Nanobody design against a LysR family transcriptional regulator from Enterobacteriaceae

Target sequence, possibly a single domain: MLNLQRVTMFIAVVDAGSFTLAAAALGQTKAVVSFNVRQLENELGVTLLLRSTRRLRLTDAGVLFYQRGWRS

Starting nanobody, numbered sequentially rather than by an antibody scheme: EVQLVESGGGLVQAGGSLRLSCAASGSPKYRFFSRWYRQAPGKQRELVASIYNNGVISYVDSVKGRFTISRDNAENTLYLQMNSLKPEDTAVYYCWDLIKGDGYELYWGQGTQVTVSS

Structure prediction before any mutation:
Amino acid sequence: MLNLQRVTMFIAVVDAGSFTLAAAALGQTKAVVSFNVRQLENELGVTLLLRSTRRLRLTDAGVLFYQRGWRS
Amino acid sequence: EVQLVESGGGLVQAGGSLRLSCAASGSPKYRFFSRWYRQAPGKQRELVASIYNNGVISYVDSVKGRFTISRDNAENTLYLQMNSLKPEDTAVYYCWDLIKGDGYELYWGQGTQVTVSS
């Protein structure tokens, strides 16, 4: 069973376009949001976000998961 | 770099119509997943409409039957046709796009003001 809190944090990051803005919207620190998104990626066995870029990017798996997360 | 620019906002009487446009500068671009959001004074930004790459469309209940999201891939432009406007629709409207280039990058527009007078 996927951790719904981690899914919520991932969705918030994509919606906001940054970890910093998502953290503010969630009332959490950037570190907590980043940790939970990484744990979600570990649970799924795939990378969802590319963090080494100047702008938030999603992998193909990230896009597919985001679409499913929205429907759920 | 891609920039999203909204246009078509303005002042309109209740019952009227407006068509919002969101042009993406920088070409060619593939809009994978697009949305319109709005933010009324003193409220949080809320989702209005979504259009996916496979053509699936969704709307928030308050605009169903009145608003139509669409896009023109040849013009690389996202649209929101807003009919039967109500004062409650008064807000700044933003486009939001997940755009495919090397990866999928997320962009917000600057917003366009829509004011509906009673």
């Amino acid at each position: 069973m996927l951790n719904l809190q981690r899914v919520t944090m991932f969705i918030a990051v994509v919606d906001a376009g940054s970890f910093t803005l998502a953290a503010a919207a969630l009332g959490q620190t950037k570190a907590v949001v980043s940790f939970n998104v990484r744990q979600l990626e570990n649970e799924l066995g795939v990378t969802l976000l590319l963090r080494s870029t100047r702008r938030l990017r999603l992998t193909d798996a990230g896009v597919l998961f985001y679409q499913r997360g929205w429907r759920s | 770099e891609v920039q999203l620019v909204e246009s078509g906002g303005g002042l309109v009487q209740a019952g009227g119509s407006l068509r919002l446009s969101c042009a993406a500068s920088g070409s060619p671009k593939y809009r994978f997943f697009s949305r319109w959001y709005r933010q009324a004074p003193g409220k949080q930004r809320e989702l209005v409409a979504s259009i996916y790459n496979n053509g699936v469309i969704s709307y928030v209940d308050s605009v169903k039957g009145r608003f139509t999201i669409s896009r023109d891939n040849a013009e690389n432009t996202l649209y929101l046709q807003m009919n039967s406007l109500k004062p409650e629709d008064t807000a700044v409207y933003y486009c939001w796009d997940l755009i495919k280039g090397d990866g999928y990058e997320l962009y917000w527009g600057q917003g366009t003001q829509v004011t509906v007078s009673s």

All structures and outcomes here are computed predictions, untested by experiment.

Round 1. With G103T and Y107H, both in CDR3, the nanobody is predicted to bind better. The starting design has no reliable placement on the target, but now T103 rests against target L50 and R57, while H107 lies against target R55 and hydrogen bonds to it. Either edit, or both, could be responsible, and both are carried forward.

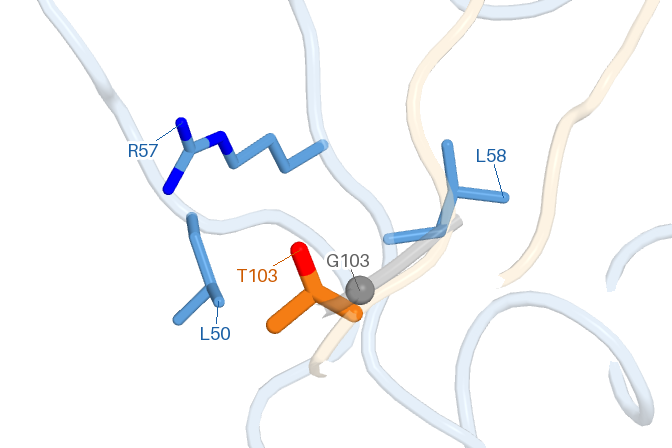
G103T beside target L50, R57 and L58, with the old residue in gray, the new side chain in orange and target residues in blue. Throughout, dashed lines are the polar contacts of just the one model drawn; the description keeps to bonds found in a majority of the models.

Round 2. Y104W, in CDR3, is predicted to bind worse than the best design so far. Y104 makes a backbone-to-backbone hydrogen bond with target L58 and fits against target L58, T59, D60 and V63. With tryptophan the binding mode becomes uncertain, perhaps because the larger ring suits this spot poorly.

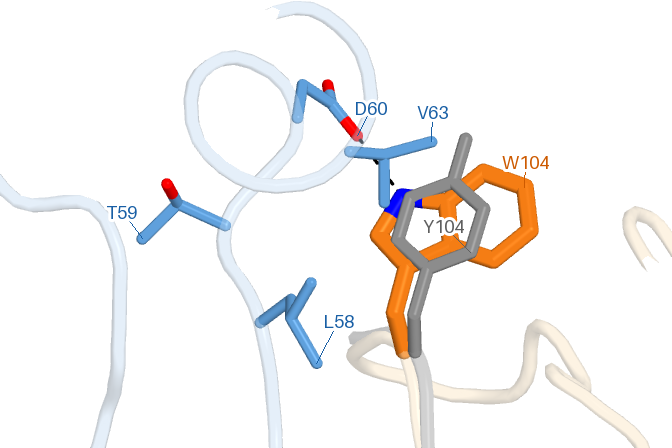
Y104W with target L58, T59, D60 and V63.

Round 3. The CDR1 edit F32L gives worse predicted binding. F32 makes a hydrophobic contact with target V63, and the leucine version finds no convincing placement. Leucine is also nonpolar, so the reach or flat shape of the ring may be what matters. F32 stays.

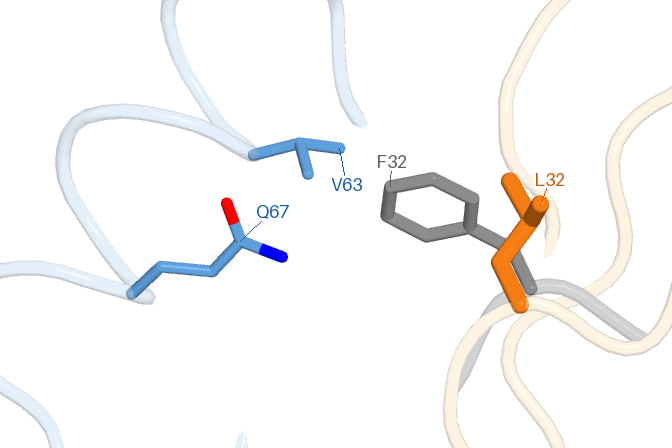
F32L near target V63 and Q67.

Round 4. With Y104Q, the design is predicted to bind far worse. Glutamine puts a flexible polar chain where the tyrosine ring lies along target L58 to D60 and V63, and the complex is no longer well defined. Glutamine has the same backbone groups to offer target L58, which suggests that the side chain is needed as well.

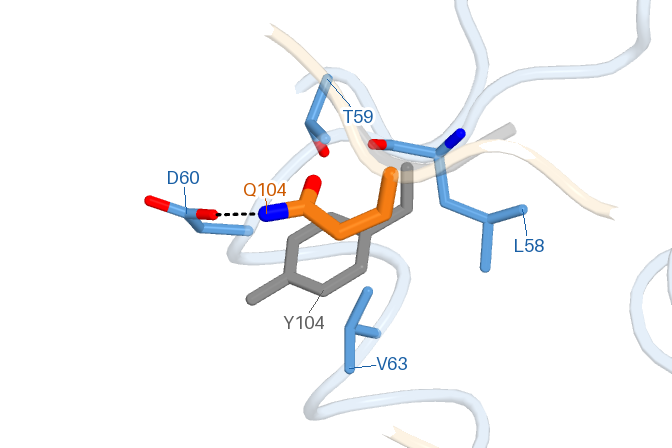
Y104Q beside target L58, T59, D60 and V63.

Round 5. Y104T is predicted to bind far worse, and tyrosine stays. No dependable arrangement emerges with threonine. Its short, branched side chain probably cannot cover the surface between target L58 and V63 as the ring does.

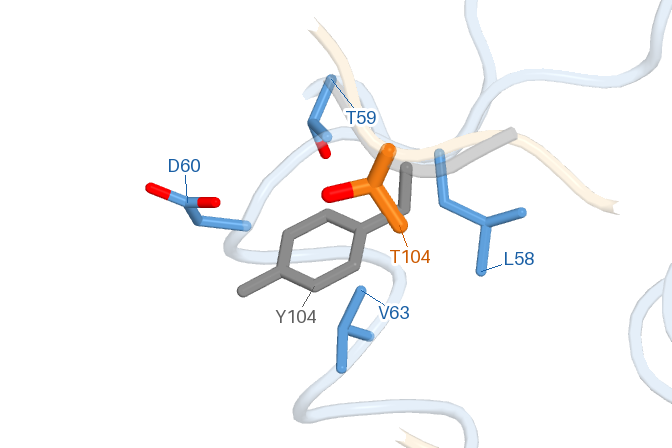
Y104T and target L58, T59, D60 and V63.

Round 6. W96F, in CDR3, leaves predicted binding about the same. W96 contacts target V14 and Y66 and hydrogen bonds to the backbone of target D15. Phenylalanine, which lacks the ring NH, sits against target D15 and G17 instead, while binder L106 gains contact with target L56 and L58. These gains may offset the losses, and the edit is not kept.

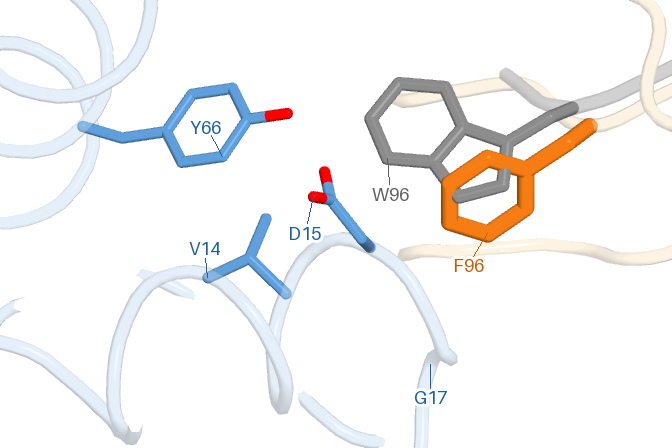
W96F among target V14, D15, G17 and Y66.

Round 7. Together, V56D in CDR2 and E105Q in CDR3 are predicted to bind worse. Binder V56 only grazes target R71, whereas E105 lies against target R57 and forms a salt bridge with it. The edited nanobody has no clear placement. Losing that charge pair is a plausible cause, but the effect of the new aspartate cannot be separated from it. Both edits are dropped.

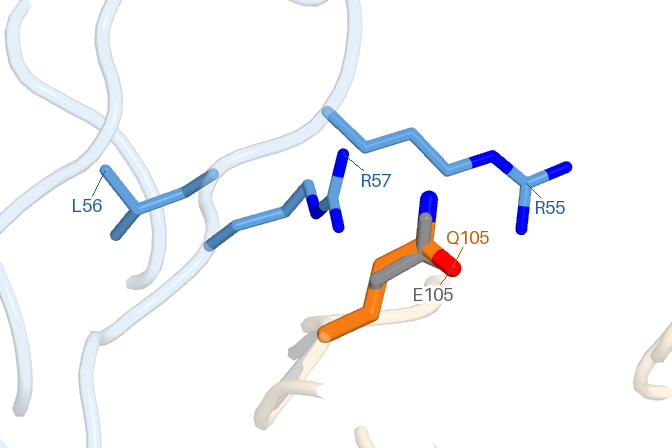
E105Q with target R55, L56 and R57.

Round 8. L106V, in CDR3, is predicted to bind about as well as the best design so far. Both side chains touch target G17, though the backbone hydrogen bond between binder L106 and target L56 is absent with valine. The smaller residue seems tolerated, but is not adopted in this round.

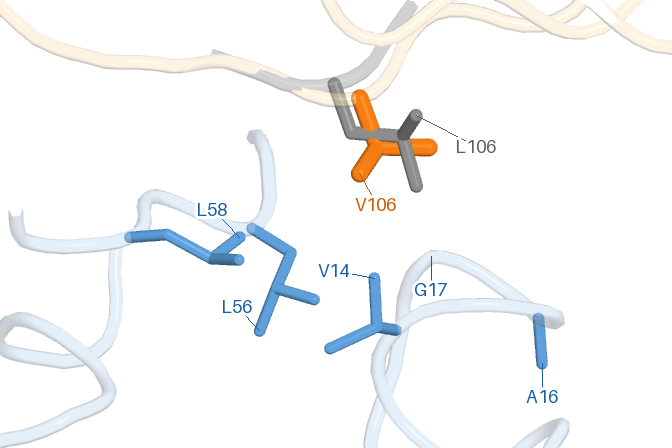
L106V near target V14, A16, G17, L56 and L58.

Round 9. The CDR3 pair L98Y and T103R makes little difference to predicted binding. Binder L98 touches target V63, whereas Y98 contacts target V14, L56 and L58 and hydrogen bonds to the V14 backbone. R103 meets target L50 and R57, as threonine does. The nanobody shifts, bringing its F32 against target L58 and Y66. Binder R35 gives up its salt bridge to target D15 and hydrogen bond to target Y66, and bonds to the D15 backbone, which binder W96 releases. The exchange appears roughly even, and neither edit is kept.

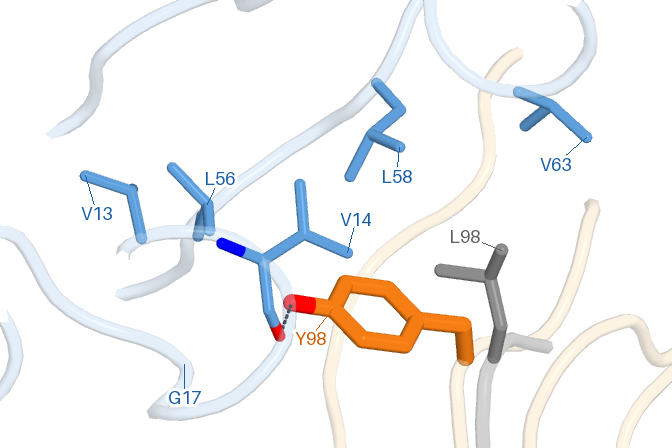
L98Y with target V13, V14, G17, L56, L58 and V63.

Round 10. R35D, in CDR1, is predicted to bind far worse. R35 forms a salt bridge with target D15, hydrogen bonds to target Y66 and leans on target W70. With aspartate, no credible complex is found. A short acidic side chain probably both loses these contacts and repels D15, so arginine stays.

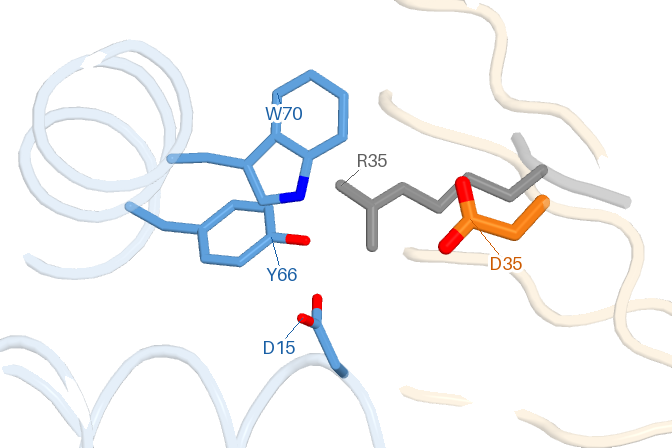
R35D beside target D15, Y66 and W70.

Round 11. After S58R, in CDR2, predicted binding is essentially unchanged. Serine has no consistent contact, while arginine reaches target W70 and hydrogen bonds to the backbone of target R71. Elsewhere, binder E105 gains contact with target R55 and binder T103 loses contact with target R57. The new contacts bring no evident net benefit, and the edit is set aside.

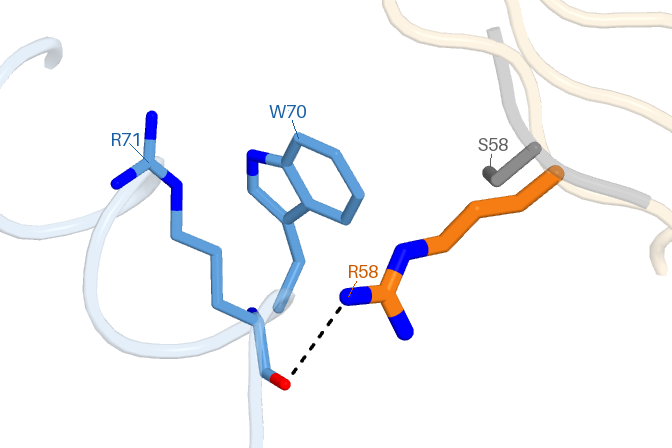
S58R with target W70 and R71.

Round 12. With H107Q, the nanobody is predicted to bind worse. H107 both rests on target R55 and hydrogen bonds to it, and the glutamine version cannot be placed reliably. Glutamine can also form hydrogen bonds, so the shape of the histidine ring may matter here. H107 remains.

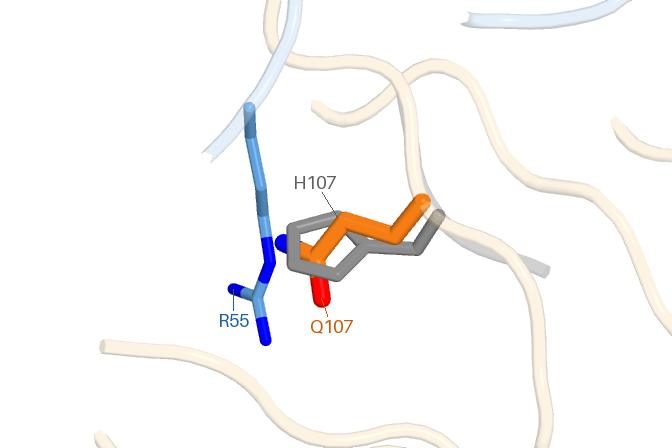
H107Q next to target R55.

Round 13. S50W, in CDR2, is predicted to bind far better. Serine makes no lasting contact, but tryptophan settles against target W70. Binder F33 now meets W70 too, and binder E105 gains contact with target R55. The large ring probably fills unused space and completes an aromatic cluster around W70. The edit joins the best design so far.

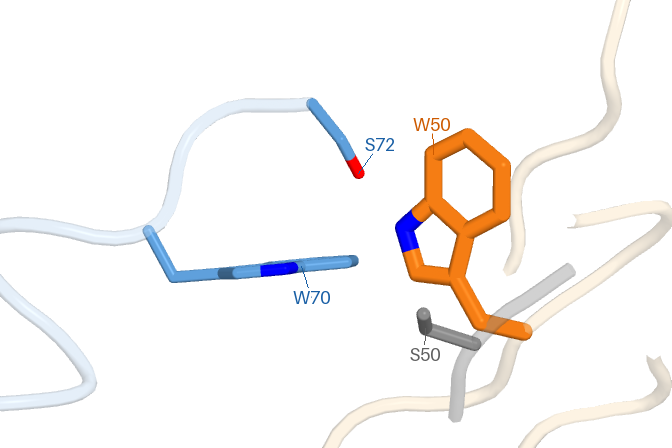
S50W beside target W70 and S72.

Round 14. Y104W, now alongside binder W50, is predicted to bind far worse. Tryptophan keeps the backbone hydrogen bond to target L58 and the packing against target L58 and V63. It hydrogen bonds to target D60, where tyrosine simply touches it, and binder K100 gains a salt bridge to D60. These contacts do not explain the loss, but its direction agrees with round 2, and Y104 stays.

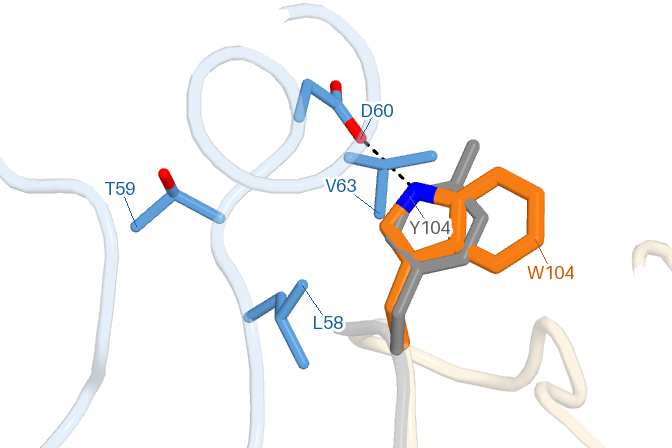
Y104W near target L58, T59, D60 and V63.

Round 15. Combining F33L in CDR1 with L106F in CDR3 makes predicted binding far worse. F33 lies against target Y66 and W70, while L106 touches target G17 and shares a backbone hydrogen bond with target L56. The edited design has no settled binding mode. Thinning the aromatic cluster or crowding G17 could each be responsible, and neither edit is retained.

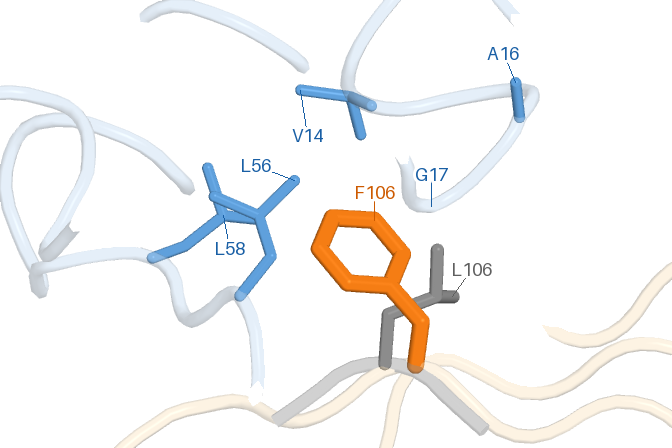
L106F with target V14, A16, G17, L56 and L58.

Round 16. L106V, now in the design carrying W50, is predicted to bind better and is kept. As in round 8, valine holds the contact with target G17 without leucine's backbone hydrogen bond to target L56, so the contacts do not account for the gain. The two backgrounds differ only by S50W, which suggests that this edit's value depends on the rest of the interface.

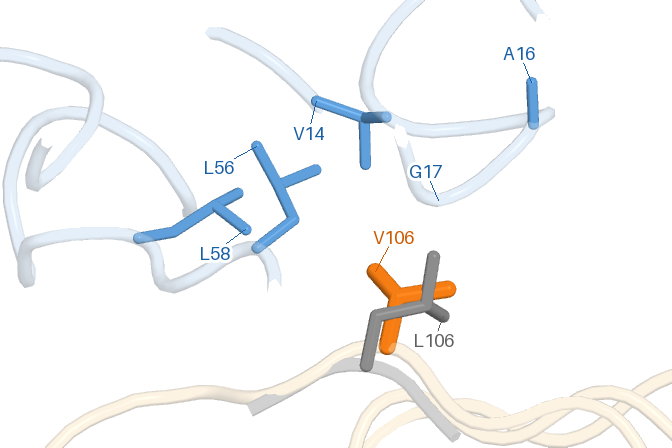
L106V beside target V14, A16, G17, L56 and L58.

The best design overall comes from round 16 and carries S50W, G103T, L106V and Y107H. It is predicted to bind far better than the starting nanobody, with moderate confidence in the modelled interface.

Final sequence: EVQLVESGGGLVQAGGSLRLSCAASGSPKYRFFSRWYRQAPGKQRELVAWIYNNGVISYVDSVKGRFTISRDNAENTLYLQMNSLKPEDTAVYYCWDLIKGDTYEVHWGQGTQVTVSS

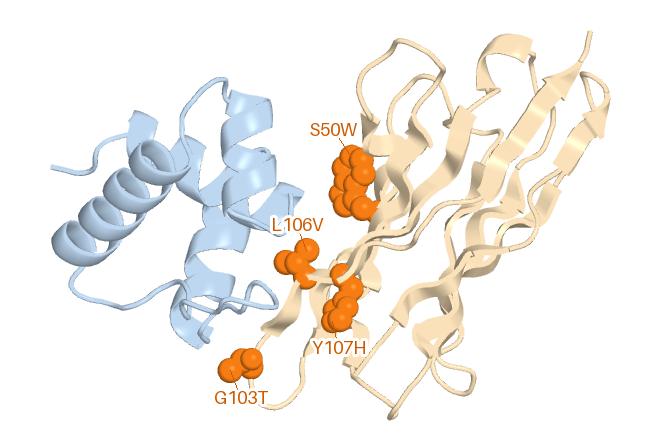
The whole final complex, with the target in pale blue, the nanobody in pale orange and side chains that differ from the start as orange spheres.

The predictions favor a binder that surrounds target V63, Y66 and W70 with aromatic side chains. Binder W50 against target W70 gives the largest gain from a single edit, and binder F32 does better than leucine beside target V63. Binder F33 belongs to the same patch, though it is never changed alone. Nearby, binder R35 supplies a long, positive side chain for target D15, and position 96 accepts either tryptophan or phenylalanine.

Along target R55 to D60, the predictions favor a CDR3 with tyrosine at 104, its backbone paired with target L58, and histidine at 107 against target R55. Binder T103 and the acidic E105 both meet target R57, although their support comes only from paired edits. Once W50 is present, a compact valine is preferred at binder position 106, facing target G17.

The binder edits to avoid are charge reversal at 35, leucine at 32, glutamine at 107, and tryptophan, glutamine or threonine at 104, along with the pairs V56D with E105Q and F33L with L106F. Extra contacts alone, such as those from arginine at binder position 58, do not ensure better predicted binding.